Target, a ribonuclease P protein component from Actinomycetes: MLPSPQRISRGSEFTRTLRSGVRVNGSAVICYVADPCASTSPIGAEPVITYGGPRFGLIVSKSVGDAVCRHRVARRLRAAAAAVSDDCESQWSVVIRALPSAASTPTSELERQLRRAVGRARSRWSPTGMV

Starting binder, a nanobody (VHH): EVQLVESGGGVVQPGGSLRLSCAASGFTLGSELMYWYRQAAGIERELIASIYSDGSTTYADSVKGRFTISRDNSENTMYLQMNSLRAEDTGLYYCVKLQIGPPGSGFAYDVWGQGTLVTVSS

Structure prediction before any mutation:
């Protein structure tokens, strides 16, 4: 279960993550991973102060199923996000869009897809020249 | 209460143009993140264009340079101008709004229109 500091609390963070994040497609989810510190203007920009680890937001729409199904998918995605949180940088914002197949996808597979997205995002934000 | 109604789809020859419209009601369109998606038969829905509340736009590589998203806030309407149409542009085109959930919930969902059909064929 994600604690409140690890939930995206403002709509602007949702939209910024969708706009600027690395998009990683999976069979059950599409993940967007943004590093606000890497995308800020270096001149005059205030540092982003983050606490409680990375922040997660969920998009679970009617295409996934009825309200009971969507609530269950959201709960399982929050559990999967908590399981991968330690693999994320504490400043990251992560938006997870559930696809219809998420309803029938085991939580362990949702975790695997999220870990793949985190790995792709780490490659995107890593310094050049890693040996 | 939130409604999105697409129009302007039709049959057009390759190289032709169409302008799609999305009439919005129940909210102020210019304050929201709005999208155009499309779906060809047997293929997953593709996000093709976005317009943000500040007016900035993003496009999928498949349509960049050919399609233009815009809006008219006085008409509460979003548009998609599609030029240089190709057969692979055939599909259902959806107007979509991101709906943010309660503050602090970490939750959002998409609100979809019913779609308008675009067919590109000779």
């Amino acid at each position: 279960m994600l604690p409140s500091p690890q939930r995206i609390s403002r709509g602007s963070e949702f939209t910024r993550t969708l706009r600027s994040g690395v998009r990683v497609n999976g069979s059950a989810v599409i993940c967007y991973v943004a590093d606000p510190c890497a995308s800020t203007s270096p001149i005059g920009a205030e540092p982003v102060i983050t606490y409680g680890g990375p922040r997660f937001g969920l998009i679970v729409s009617k295409s996934v199923g009825d309200a009971v199904c969507r609530h269950r998918v959201a709960r399982r995605l929050r559990a999967a996000a908590a399981a991968v949180s330690d693999d994320c940088e504490s400043q990251w914002s992560v938006v997870i869009r559930a696809l219809p197949s998420a309803a029938s996808t085991p939580t362990s597979e949702l975790e695997r897809q999220l870990r793949r997205a985190v790995g792709r995002a780490r490659s995107r934000w890593s310094p050049t020249g890693m040996v | 209460e939130v409604q999105l109604v697409e129009s302007g789809g039709g049959v057009v020859q390759p190289g032709g143009s169409l302008r799609l419209s999305c009439a919005a009601s129940g909210f102020t369109l210019g304050s929201e993140l709005m999208y155009w998606y499309r779906q060809a038969a047997g293929i997953e829905r593709e996000l093709i264009a976005s317009i943000y509340s500040d007016g900035s736009t993003t496009y999928a590589d498949s349509v960049k340079g050919r399609f233009t998203i815009s809006r008219d806030n006085s008409e509460n309407t979003m548009y998609l101008q599609m030029n240089s149409l190709r057969a692979e542009d055939t599909g259902l085109y959806y107007c979509v709004k991101l709906q943010i959930g309660p503050p602090g919930s970490g939750f959002a969902y998409d609100v979809w229109g019913q779609g308008t059909l675009v067919t590109v064929s000779s």

The site combines helices, strands and loops of the target. Numbering is sequential along each chain, not by an antibody scheme. At the start, the binder's CDR1 and CDR2 loops meet the target helix carrying Thr15 and Arg19. CDR3 rests against Phe14 of that helix and forms backbone hydrogen bonds with the target strand running from Leu58 to Val60. Every structure and change in binding here comes from prediction, not measurement.

## Tyr52 to phenylalanine

What happens when Y52F removes a hydroxyl group from CDR2? Predicted affinity is about the same, so the starting design remains the current lead. The ring loses its hydrogen bond to the backbone of target Arg19, but still lies against Thr15 and Arg19 and now also meets Leu18. The added packing may offset the lost bond.

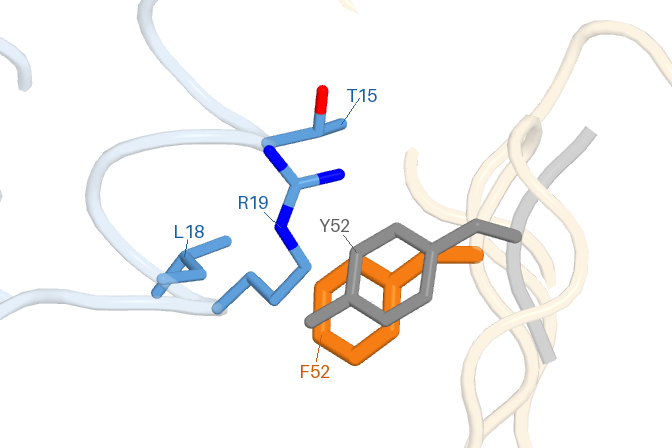
Y52F, with the old side chain in gray, the new one in orange, and target Thr15, Leu18 and Arg19 in blue. In every panel, a dashed line is a polar contact in that particular model; only those that persist from model to model count as bonds in the text.

## Tyr52 to asparagine

And if Y52N replaces the whole ring with a small amide? Predicted affinity increases, and this variant becomes the current lead. Asn52 only grazes target Ser12, and the binder shifts, losing the salt bridge from its Asp54 to target Arg19 and the backbone bond from its Gly106 to target Ile8.

In exchange, binder Leu33 reaches target Gly11, while binder Tyr35 packs against and hydrogen-bonds to target Thr15. The benefit probably lies in this new seating.

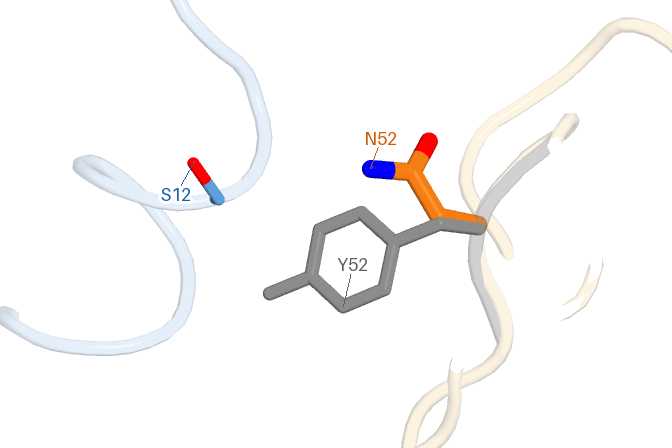
Y52N near target Ser12, with the old binder laid onto the new pose.

## Gly106 to proline

How does CDR3 respond to the stiffer backbone of G106P? Predicted binding hardly moves, and glycine stays. Proline trades the backbone bond to target Leu58 for contact with His71 and Ala74, as it has no amide hydrogen to donate. Nearby binder residues gain contacts with target Arg7, Arg70 and His71 but lose Gly11, and the changes seem to cancel.

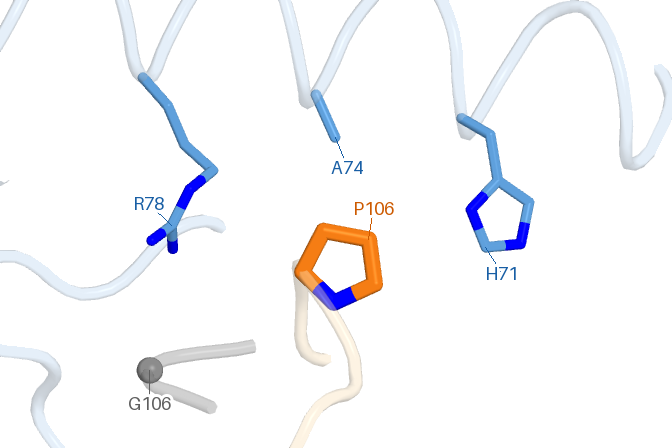
G106P with target His71, Ala74 and Arg78, the old binder laid onto the new pose.

## Asp110 to serine

Does it matter if D110S removes a charge from CDR3? By the model, the variant is about as likely to bind, and the current lead stands. Asp110 touches target Ile59 and forms a salt bridge with Arg97. Serine instead makes a backbone bond to target Val60, while binder Tyr109 gains contact with target Arg70. The salt bridge appears replaceable.

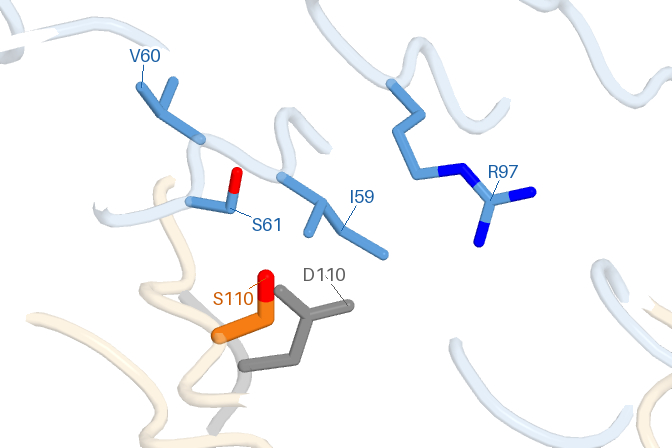
D110S with target Ile59, Val60, Ser61 and Arg97.

## Tyr35 to aspartate

What does Y35D, a short acid in CDR1, do? Predicted affinity is far lower, and tyrosine is kept. Tyr35 hydrogen-bonds to target Thr15 and covers both Thr15 and Leu18. The variant cannot be placed reliably, but aspartate is plausibly too short for that job and costly to bury beside a leucine.

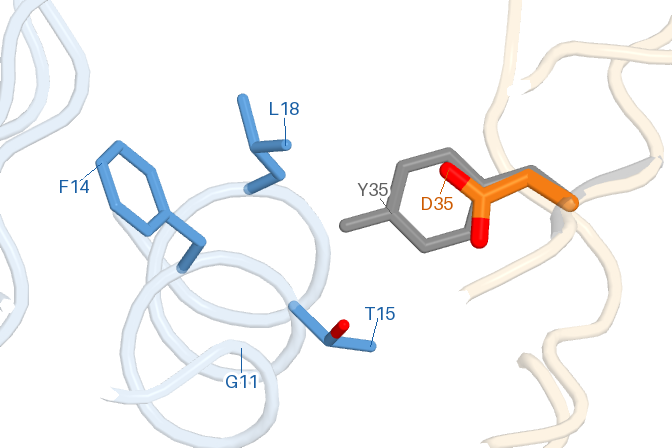
Y35D laid onto the earlier design's pose, with target Gly11, Phe14, Thr15 and Leu18.

## Leu98 to valine

How much changes when L98V shortens a hydrophobic CDR3 residue? The model finds this variant much less likely to bind, so it is dropped. Leu98 spans target Phe14 and Ile59, linking helix and strand. No dependable pose emerges for valine, which may lack the reach to fill that space.

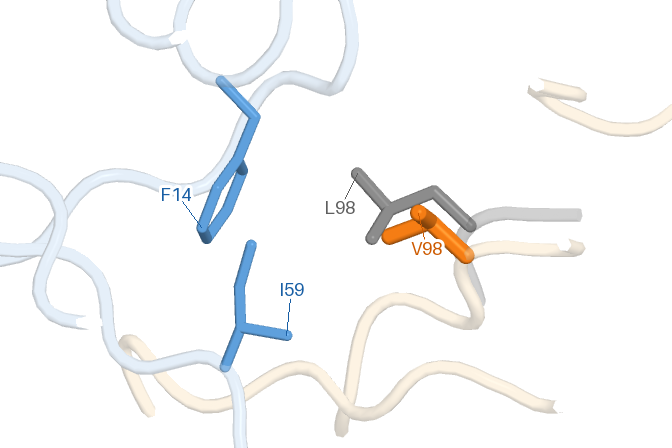
L98V with target Phe14 and Ile59.

## Pro103 to lysine

What about P103K, in the middle of CDR3? Predicted affinity is higher, and Lys103 joins Asn52 in the current lead. Neither proline nor lysine touches the target consistently, so the contacts do not explain the gain. Altered loop flexibility is one possibility.

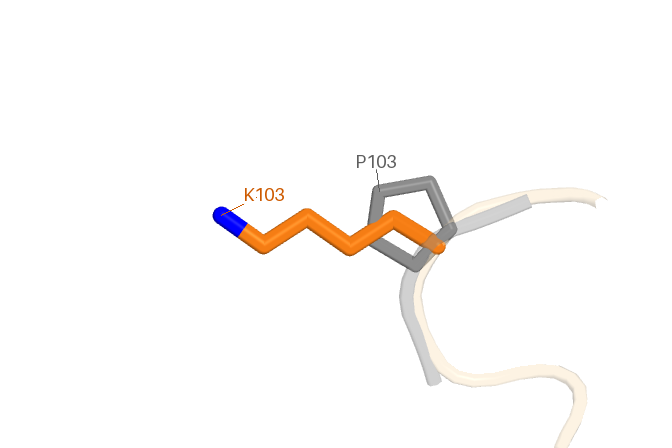
P103K, with no target residue close enough to be drawn.

## Asp110 to tryptophan

How does a large ring fare in CDR3, with D110W? Predicted affinity decreases sharply, and aspartate remains. Where Asp110 meets target Ile59 and Arg97, tryptophan yields no trustworthy complex. Since serine is tolerated here, bulk is a likelier cause than the missing charge.

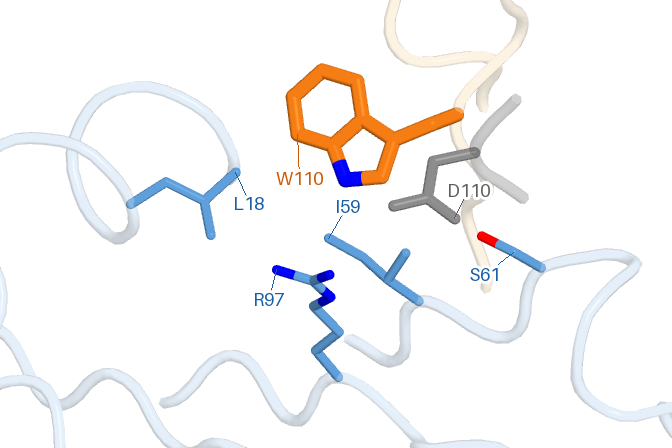
D110W with target Leu18, Ile59, Ser61 and Arg97.

## Phe107 to tyrosine

Does adding a hydroxyl to CDR3 through F107Y make a difference? Predicted affinity holds level, and the mutation is not carried forward. Either ring sits against target Val60 and Ala74, and the hydroxyl finds no bonding partner on the target. Binder Leu47 loses contact with target Arg19, at little apparent cost.

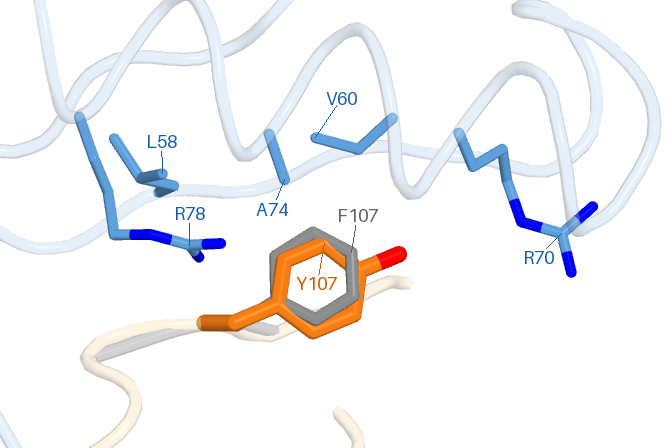
F107Y with target Leu58, Val60, Arg70, Ala74 and Arg78.

## Ala108 to serine

What if the hydroxyl goes one residue along, with A108S? Predicted affinity falls steeply, so alanine stays. Serine keeps the backbone bonds to target Leu58 and Val60 and even adds a hydrogen bond to the Leu58 backbone. However, alanine's packing against target Phe14 disappears, as does that of binder Leu47 against target Arg19. The extra bond apparently cannot make up for a snug nonpolar fit.

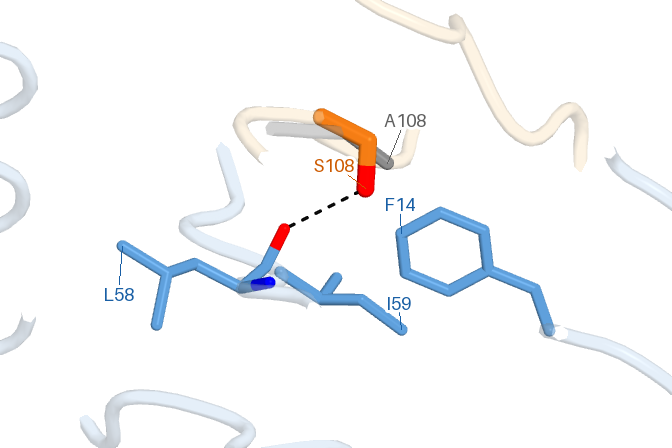
A108S with target Phe14, Leu58 and Ile59.

## Ala108 to methionine

And a longer nonpolar side chain there, with A108M? This variant is far less likely to bind, by the model, and is set aside. Methionine retains the backbone bonds and the contact with target Phe14, and binder Phe107 gains target His71. Yet binder Tyr35 and Ile100 lose target Leu18 and Phe14, respectively, which suggests that the larger residue crowds out its neighbours.

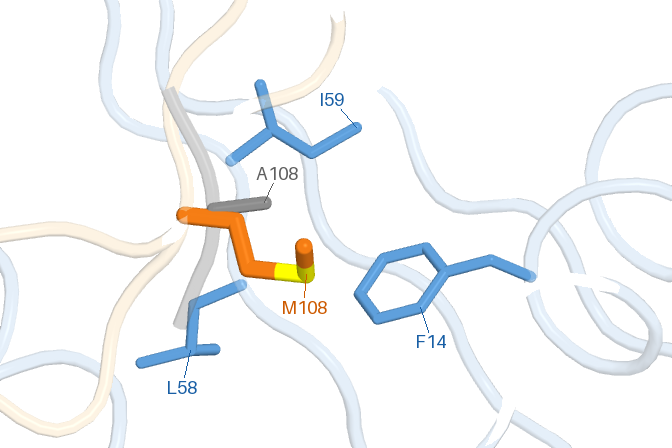
A108M with target Phe14, Leu58 and Ile59.

## Ile100 to methionine

How does methionine do earlier in CDR3, with I100M? Predicted affinity is essentially unchanged, and the current lead keeps isoleucine. Both side chains cover target Gly11 and Phe14, so this patch seems to accept more than one hydrophobic shape.

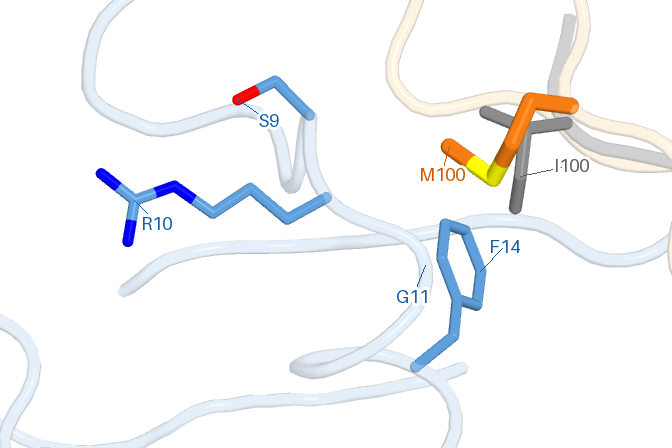
I100M with target Ser9, Arg10, Gly11 and Phe14.

## Tyr109 to valine

What follows when Y109V swaps a CDR3 ring for a short, branched side chain? Predicted affinity is much lower, and the variant is discarded. Tyr109 leans on target Arg70, whereas the valine variant's placement is uncertain. Valine may be too short, or its branching next to the backbone may disturb the loop.

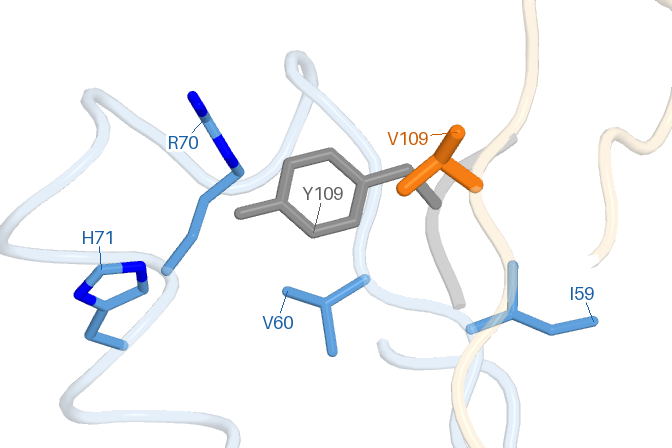
Y109V with target Ile59, Val60, Arg70 and His71.

## Ser105 to aspartate

What does a new negative charge in CDR3, S105D, bring? Modelled binding is about the same, so serine is retained. Ser105 makes a backbone hydrogen bond with target Arg78, while aspartate only brushes Arg7 and Arg78. Binder Gly104 also loses its bond to target Arg7. Placing an acid near arginines does not guarantee a salt bridge.

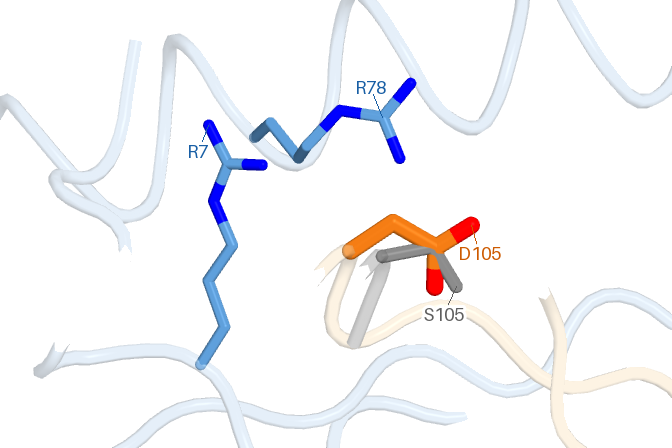
S105D with target Arg7 and Arg78.

## Tyr109 to leucine

How does Y109L, a different branched replacement in CDR3, compare? The model makes it more likely to bind, and it enters the current lead. Leucine keeps tyrosine's contact with target Arg70 and adds Ser61 and Lys62, while binder Glu1 gains a salt bridge to that lysine. Longer than valine and branched farther from the backbone, leucine may fit better against the nonpolar stems of lysine and arginine.

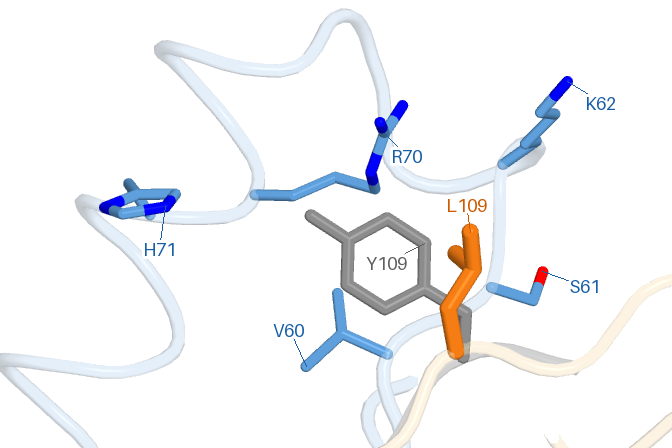
Y109L with target Val60, Ser61, Lys62, Arg70 and His71.

## Ser50 to methionine

What comes of enlarging a CDR2 residue with S50M? Predicted affinity decreases greatly, and serine stays. Methionine presses against target Thr15, which serine scarcely reaches, but the bridge from binder Glu1 to target Lys62 is lost. The added bulk may nudge the binder out of place, though the contacts do not clearly explain so large a drop.

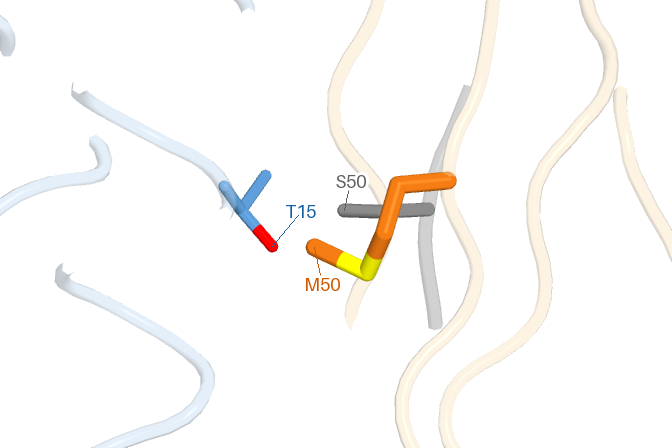
S50M with target Thr15.

## The resulting design

The best design carries Y52N/P103K/Y109L. Its modelled interface is confident, and its predicted affinity is far higher than the starting binder's.

Its sequence: EVQLVESGGGVVQPGGSLRLSCAASGFTLGSELMYWYRQAAGIERELIASINSDGSTTYADSVKGRFTISRDNSENTMYLQMNSLRAEDTGLYYCVKLQIGPKGSGFALDVWGQGTLVTVSS

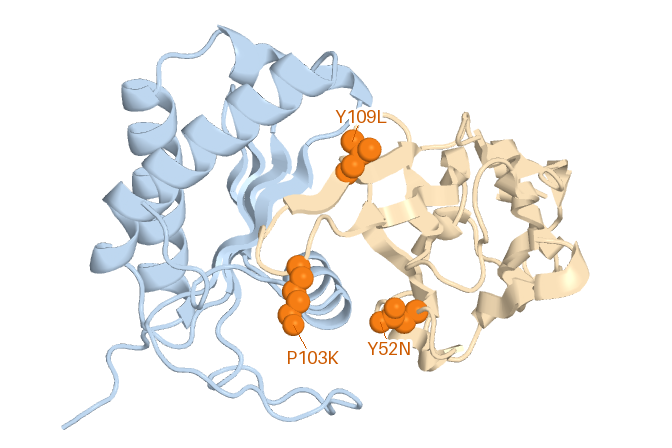
The final complex, with the target in pale blue, the binder in pale orange and the Y52N/P103K/Y109L side chains as orange spheres.

The predictions favor a CDR3 whose backbone, at Gly106 and Ala108, pairs with the target strand at Leu58 and Val60, beside a close hydrophobic fit around target Phe14. That fit calls for leucine's reach at binder position 98, a small nonpolar alanine at 108, and isoleucine or methionine at 100. Either phenylalanine or tyrosine serves at 107, while leucine is the best residue tried at 109.

On the target helix, the favored binder uses Tyr35 to cover target Thr15 and Leu18, with small polar residues at its own positions 50 and 52. Polar contacts complete the modelled interface: binder Glu1, Glu44 and Thr58 meet target Lys62, Arg23 and Arg19, respectively, and binder Tyr37 and Asp110 meet target Arg97. Lysine is preferred to proline at binder position 103, for reasons that remain unclear.

The predictions argue against bulky residues at binder positions 50, 108 and 110, valine at 98 or 109, serine at 108 and aspartate at 35. Among these variants, side-chain size and fit appear to matter more than any single hydrogen bond or salt bridge.